User: The target is a thioredoxin family protein from Oxalobacteraceae, possibly just one domain of it.

Target sequence: MRSPQFTLYSRSYCHLCDDMLAGLQAMAGAQPLTVDVIDIDADPALVARFDELVPVLFGADLAAPELCHYFLDPDVVRAYLGSDPGFACTGSDAGAEPRTPSSPLEVAPAERGNRGLTA

Starting minibinder: SMDEKAANRIVDMILDIVEKGEPTEKNIRKIHAAMKKNGFSLYDAGRVFLRAQKRVMEESPEEYKDLYIRHLNTIQDHIIILYKADAQ

Here is the predicted structure of the unmutated complex.
């Protein structure tokens, strides 16, 4: 039995949750993508953990740290997919040459390094 | 961390706007300005949106929930754009 590549903790009516799943699908392109989407409201223990944190994205190992939450982090997800033994490799098709991204989303390093108190 | 009193005031502001009609650009800019004045990051704004959504689902009349969520989604989408533009 194969584990899903990702687990996404989610909630109904959650706009950010829909956006994160769509972002994952866009990154996968034509490659198969398995995401276990879990509604936290079905389990009080999950509500206690994630109530103000959804969407939260994990890889296959739920004991490992989360990959990201609220907003998809493409660099983290891309690195995780590159290490995934199920669909490992630099793609079934194209060797990715590392390039400096020019996307506006790449300018959110403050979210990782700051506590938000420096403002 | 996020000032909880400020966050709750902003949630109240959002709900008041959502219940009165379609959000205007002026309303959205006022919410964004209040967030920035209080030092809220995009992640803090995410927490505020989640609280507002939960308040609508728990407290609004059933027949208005879809409408209020749509108004909230509009506010949310525009504020995210404003935060991303600030980062450029």
């Amino acid at each position: 039995m194969r584990s899903p590549q990702f687990t996404l903790y989610s909630r109904s009516y959650c706009h950010l949750c829909d956006d994160m799943l769509a972002g994952l699908q866009a990154m996968a392109g034509a490659q198969p993508l398995t995401v276990d989407v879990i509604d936290i409201d079905a389990d009080p223990a999950l509500v206690a953990r994630f109530d103000e944190l959804v969407p939260v994205l994990f890889g296959a190992d739920l004991a490992a740290p989360e990959l990201c939450h609220y907003f998809l982090d493409p660099d983290v997800v891309r690195a995780y997919l590159g290490s995934d033994p199920g669909f490992a490799c630099t793609g079934s098709d194209a060797g990715a040459e590392p390039r400096t991204p020019s996307s506006p989303l790449e300018v959110a390093p403050a979210e990782r390094g700051n506590r938000g108190l420096t403002a | 961390s996020m000032d909880e009193k400020a966050a709750n005031r902003i949630v109240d502001m959002i709900l008041d706007i959502v219940e009165k009609g379609e959000p205007t650009e002026k309303n959205i800019r006022k919410i964004h300005a209040a967030m920035k004045k209080n030092g809220f990051s995009l992640y803090d704004a995410g927490r505020v949106f989640l609280r507002a959504q939960k308040r609508v689902m728990e407290e609004s009349p059933e027949e208005y929930k879809d409408l209020y969520i749509r108004h909230l989604n509009t506010i949310q989408d525009h504020i995210i754009i404003l935060y991303k533009a600030d980062a450029q």

What is the site like?

Model: The target offers the rings of Tyr13, His15, His69, Tyr70 and Phe71, hydrophobic Leu16, and the acidic pair Asp51 and Glu52. The binder meets them with its third and fourth helices. All structures and binding outcomes here come from computation rather than measurement.

User: What happens in a candidate with binder mutations arginine 47 to histidine and aspartate 77 to histidine?

Model: Computed binding drops sharply, so the start remains the working design. Arg47, in helix 3, forms a salt bridge with target Glu52 and rests against Tyr70, while Asp77, in helix 4, hydrogen bonds to target His15. The candidate cannot be placed reliably, leaving its contacts unknown, and neither mutation can be blamed alone.

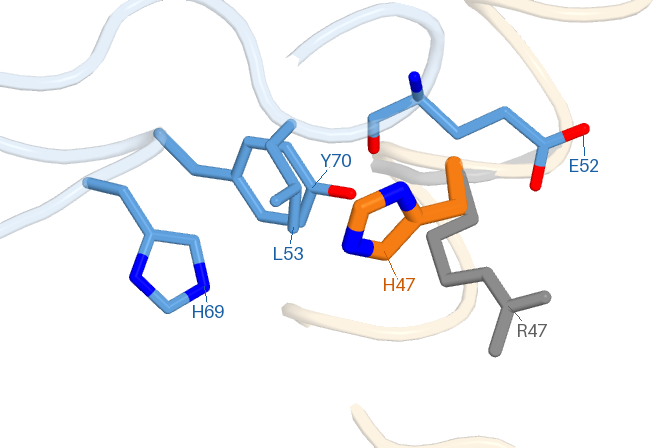
Arginine 47 to histidine, overlaid on the earlier pose near target Glu52, Leu53, His69 and Tyr70, with the old side chain gray, the new orange and target residues blue. Throughout, dashed lines are the polar contacts of just the one model drawn; the discussion ignores those that don't recur across predictions.

User: What about lysine 84 to arginine, in helix 4?

Model: This candidate is predicted to bind more tightly and becomes the working design. Lys84 only grazes target Leu105; after a shift in pose, Arg84 grazes target Phe71. Both side chains are positive, and such faint contacts do not explain the gain.

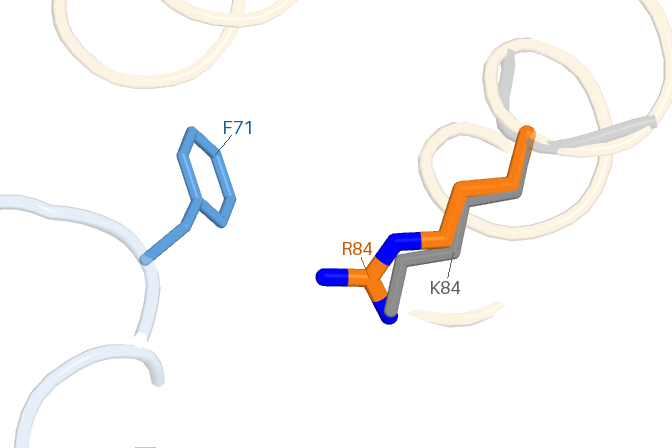
Lysine 84 to arginine, beside target Phe71.

User: And arginine 51 to asparagine, in helix 3?

Model: Computed binding goes far down, so Arg51 stays. Its salt bridge to target Glu52 disappears, and the short, neutral asparagine finds no lasting partner. The binder also shifts, taking its Gln76 off target His15 and Leu16. The charge pair may therefore help position the wider interface.

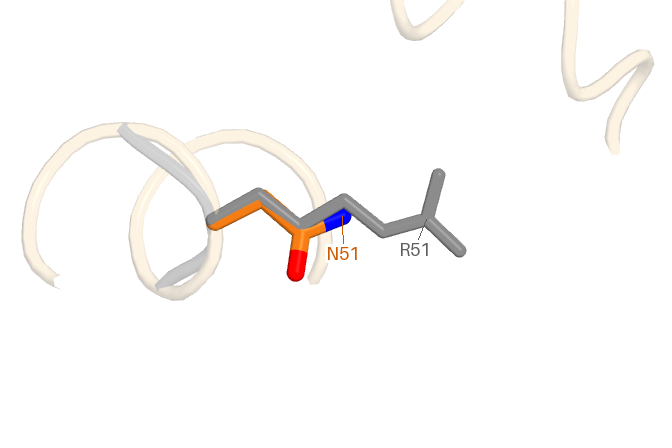
Arginine 51 to asparagine, with no target residue near enough to draw.

User: How does lysine 54 to histidine fare?

Model: It is predicted to bind more weakly and is set aside. Lys54, in helix 3, lies against target Asp51 and forms a salt bridge with it. His54 holds no consistent contact, probably because histidine is shorter and mostly uncharged.

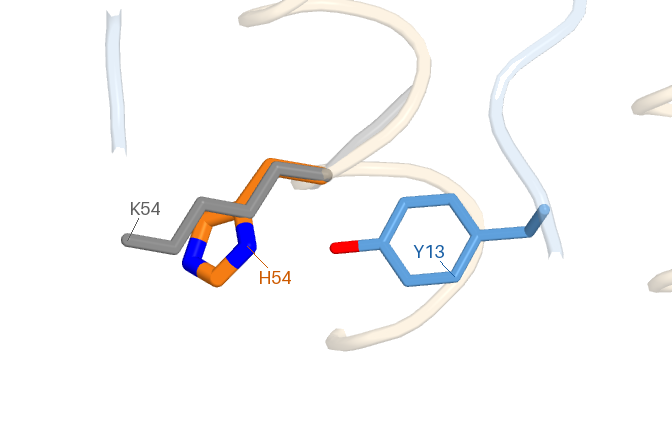
Lysine 54 to histidine, near target Tyr13.

User: What does arginine 51 to leucine do?

Model: Computed binding goes down, and the working design keeps arginine. Leu51 offers nothing in place of the salt bridge to target Glu52, and binder Leu50 slips off target Val54. With a polar and a hydrophobic replacement both falling short, charge and reach seem to matter here.

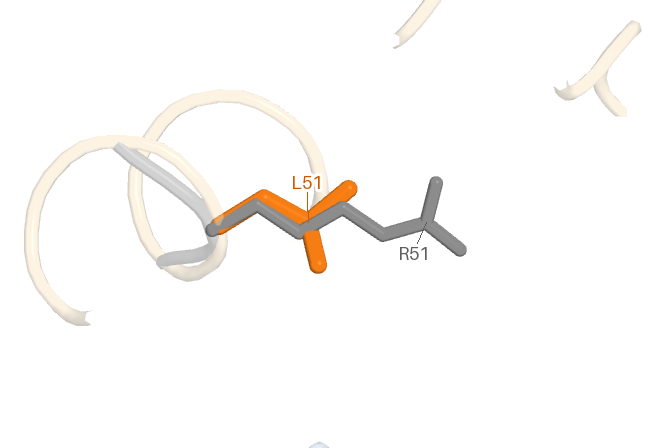
Arginine 51 to leucine, with no target residue within drawing range.

User: How about tyrosine 43 to glutamine, in helix 3?

Model: Computed binding goes up, and Gln43 joins the working design. Tyrosine lies against target His69, Tyr70 and Phe71, whereas glutamine hydrogen bonds to both the backbone and side chain of His69. The shifted pose also brings binder Leu50 against target Leu16. Either the new bonds or that packing could account for the gain.

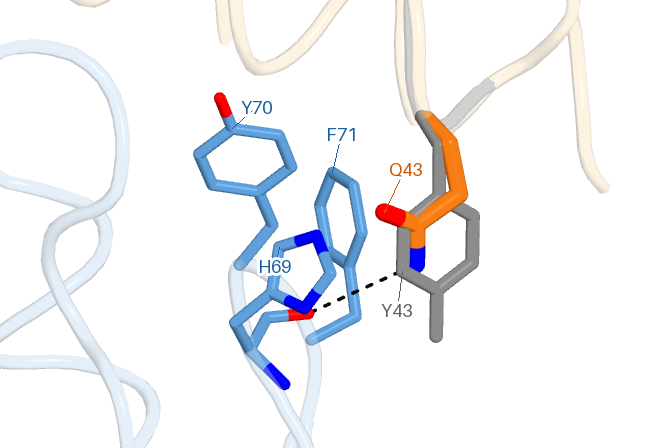
Tyrosine 43 to glutamine, beside target His69, Tyr70 and Phe71.

User: What if proline 23 to valine comes with glutamine 43 to tyrosine?

Model: The pair is predicted to bind more weakly and is dropped. Pro23, in a binder loop, brushes target Pro104 and Leu105, while valine has no stable contact. Tyr43 trades the hydrogen bonds for its earlier ring packing, and binder Leu50 leaves target Leu16 for Glu52. Undoing the previous gain is a plausible cause, though this candidate does not separate the mutations.

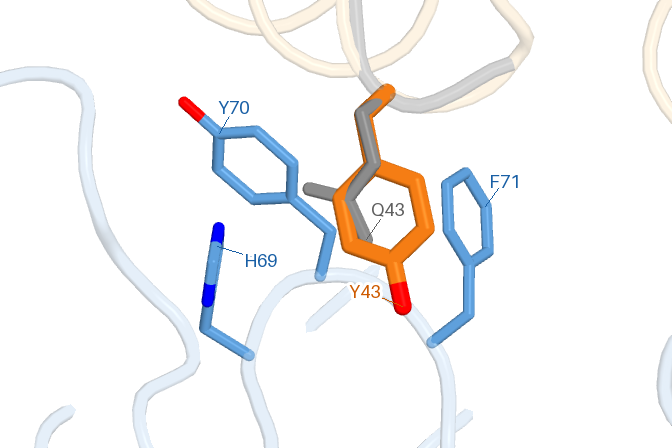
Glutamine 43 to tyrosine, beside target His69, Tyr70 and Phe71.

User: And glycine 46 to methionine, in helix 3?

Model: Computed binding rises greatly, so Met46 is carried forward. Glycine, lacking a side chain, scarcely reaches target Leu16, Tyr70 and Phe71. Methionine nestles against all three, and the binder adopts a different pose. Its flexible, nonpolar chain likely fills space left open over this hydrophobic patch.

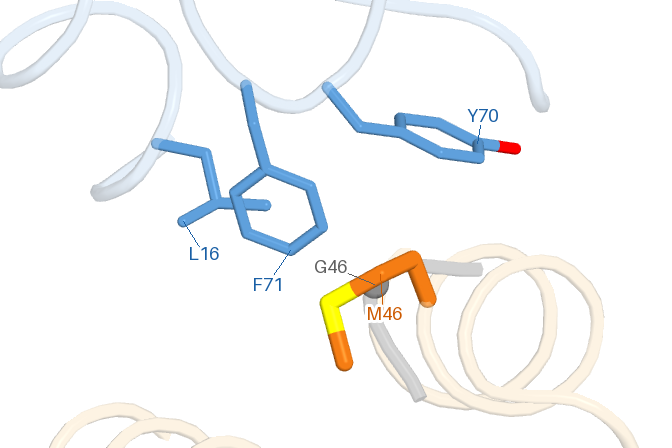
Glycine 46 to methionine, among target Leu16, Tyr70 and Phe71.

User: What about arginine 51 to methionine with glutamine 53 to arginine?

Model: This candidate is predicted to bind far more weakly, and neither mutation is kept. Met51 loses the salt bridge to target Glu52. In a changed pose, binder position 53 swaps packing against target Tyr13 for a hydrogen bond to His15. The result fits the other losses of Arg51, but Arg53 may contribute.

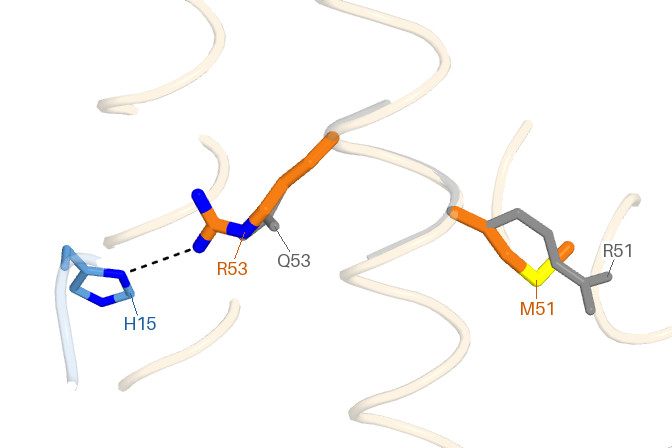
Glutamine 53 to arginine and arginine 51 to methionine, with target His15.

User: How does asparagine 73 to serine do?

Model: Computed binding is about level, and Asn73 stays. Both small polar residues sit against target His15 from helix 4. With serine, binder Asp77 also leans on that histidine, to no evident benefit.

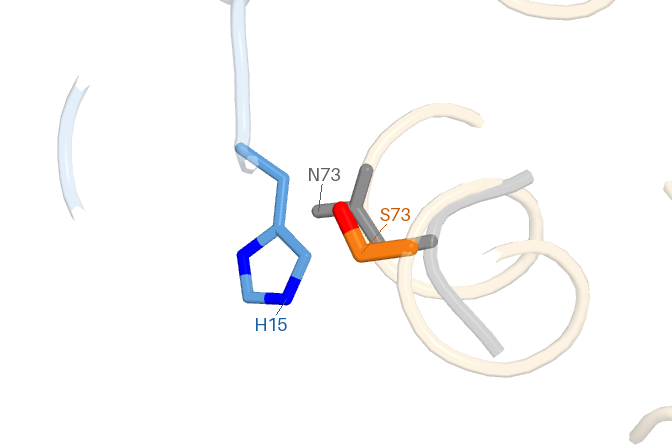
Asparagine 73 to serine, beside target His15.

User: And arginine 47 to glutamate with leucine 50 to methionine?

Model: Computed binding falls steeply, so the working design stands. Glu47 puts a negative charge beside target Glu52, probably turning attraction into repulsion. Met50 retains leucine's contacts with target Glu52 and Val54 but loses Leu53 and Tyr70. Binder Asp77 and His78 newly meet target Pro101 and Leu105, respectively, without making up the loss. Either mutation could be costly.

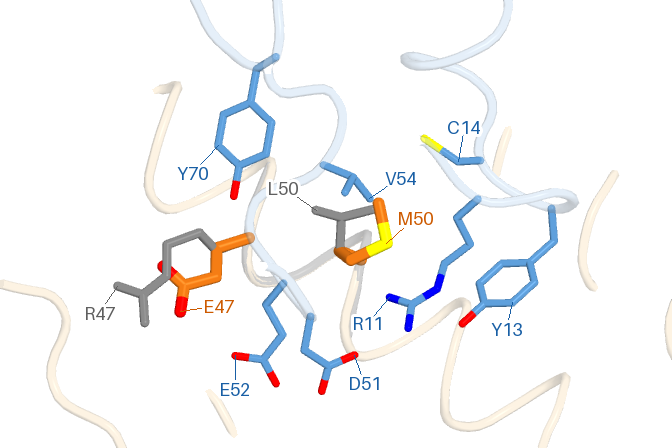
Leucine 50 to methionine and arginine 47 to glutamate, with target residues including Asp51, Glu52, Val54 and Tyr70.

User: What comes of glutamine 43 to tyrosine with leucine 50 to asparagine?

Model: The candidate is predicted to bind more tightly, and both mutations enter the working design. Tyr43 gives up a hydrogen bond to target His69 and lies against His69, Tyr70 and Phe71. Asn50 replaces leucine's broader packing with hydrogen bonds to the target backbone at Glu52 and Val54, while still touching Glu52, which binder Arg47 now presses against too. An amide may suit these backbone groups because it both donates and accepts hydrogen bonds, but its contribution is not isolated.

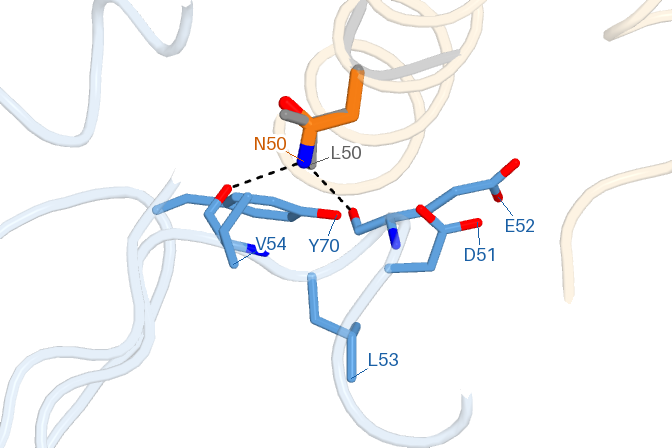
Leucine 50 to asparagine, near target Asp51, Glu52, Leu53, Val54 and Tyr70.

User: What about arginine 47 to lysine?

Model: Computed binding holds steady, and Arg47 is retained. Lysine lacks the salt bridge but still lies against target Glu52 and gains a backbone hydrogen bond with Tyr70. That particular bridge thus seems dispensable, at least while the side chain stays positive.

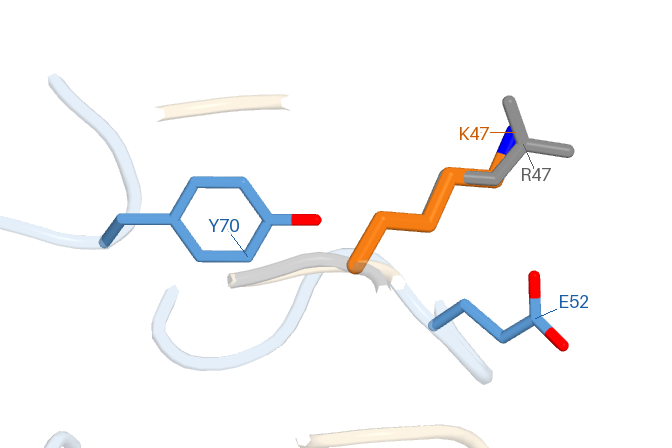
Arginine 47 to lysine, beside target Glu52 and Tyr70.

User: And proline 23 to valine by itself?

Model: Predicted binding is essentially unchanged, so proline stays. Neither loop residue holds on to the target, although binder His78 gains contact with target Pro104. This hints that Tyr43 caused the earlier paired loss, though the surrounding design now differs.

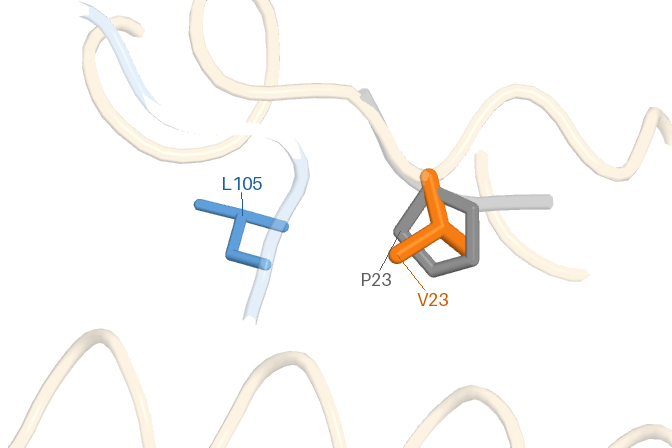
Proline 23 to valine, near target Leu105.

User: How does arginine 70 to lysine fare, in helix 4?

Model: Computed binding hardly moves, and the mutation is left out. The charge is preserved, and neither side chain has a regular partner on the target.

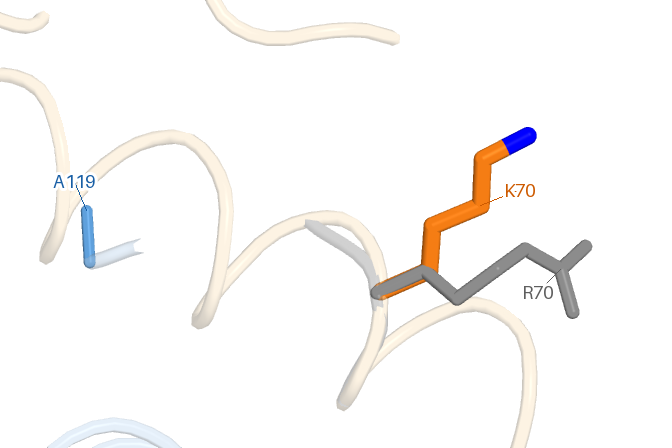
Arginine 70 to lysine, with target Ala119.

User: What does glutamine 53 to isoleucine do?

Model: It is predicted to bind about equally well, and Gln53 remains. Glutamine rests on target Tyr13 from helix 3, while the branched isoleucine only skims it. Close packing there appears not to be essential.

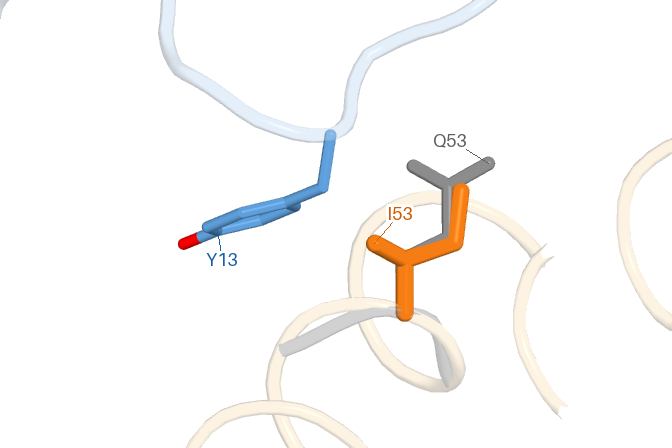
Glutamine 53 to isoleucine, beside target Tyr13.

User: And glutamate 22 to aspartate, in a loop?

Model: There is no real change in computed binding, so Glu22 stays. It just reaches target Ala119, and the shorter aspartate loses a contact that probably contributes little.

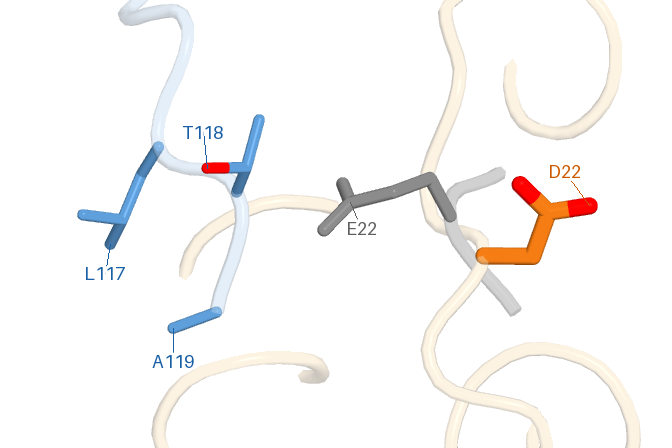
Glutamate 22 to aspartate, near target Leu117, Thr118 and Ala119.

User: What about arginine 70 to phenylalanine?

Model: Computed binding stays much the same, and the working design keeps Arg70. Like arginine, the aromatic ring settles on no target residue, which may be why even this large chemical change is tolerated.

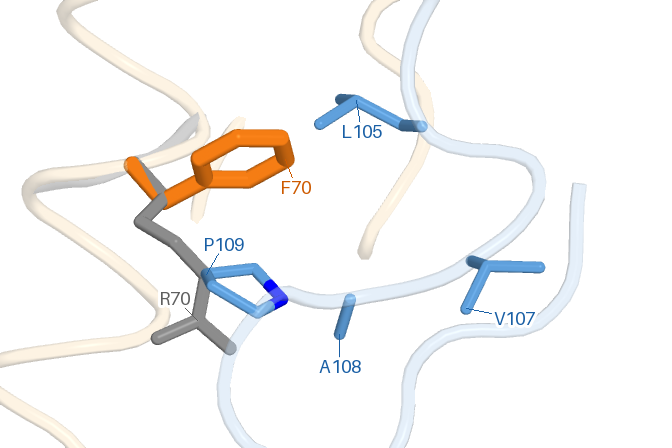
Arginine 70 to phenylalanine, with target Leu105, Val107, Ala108 and Pro109.

User: How about histidine 71 to leucine, in helix 4?

Model: Predicted binding is comparable, and binder His71 is retained. Neither residue engages the target consistently, so the added hydrophobic surface seems to have nothing there to cover.

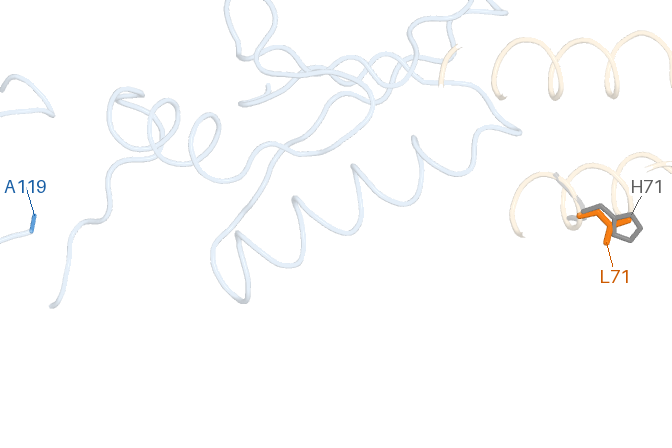
Histidine 71 to leucine, with target Ala119.

User: Which design comes out best overall?

Model: The working design with glycine 46 to methionine, leucine 50 to asparagine and lysine 84 to arginine, and with position 43 back at tyrosine. It is predicted to bind far more tightly than the start, through a confidently modelled interface.

Its sequence: SMDEKAANRIVDMILDIVEKGEPTEKNIRKIHAAMKKNGFSLYDAMRVFNRAQKRVMEESPEEYKDLYIRHLNTIQDHIIILYRADAQ

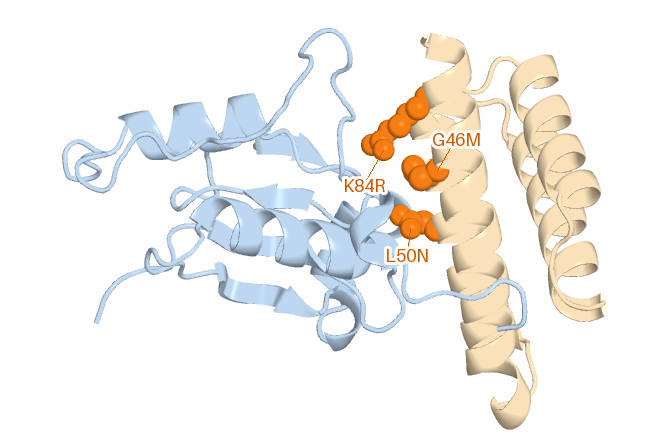
The whole final complex, with the target pale blue, the binder pale orange and side chains that differ from the start as orange spheres.

User: What does this target want from a binder?

Model: The predictions favor a helix 3 that combines hydrophobic packing with positive charge. Binder Met46, the clearest single gain, supplies a long nonpolar chain for target Leu16, Tyr70 and Phe71. Binder Arg51 and Lys54 pair with target Glu52 and Asp51, respectively, and position 47 accepts arginine or lysine. Binder Asn50, bonding to the target backbone, is favored together with Tyr43, although glutamine does better at 43 when Gly46 and Leu50 are present.

Around this core, binder Leu42 and Ile80 cover target Phe71, binder Gln53 and Met57 meet target Tyr13, and binder Asn73, Gln76 and Asp77 line target His15 and Leu16. Arginine is preferred at binder position 84 for no clear structural reason, while the lone mutations at 22, 23, 53, 70, 71 and 73 make little difference. The predictions argue against neutral replacements for binder Arg51 or Lys54 and, on evidence from paired mutations only, against glutamate or histidine at 47.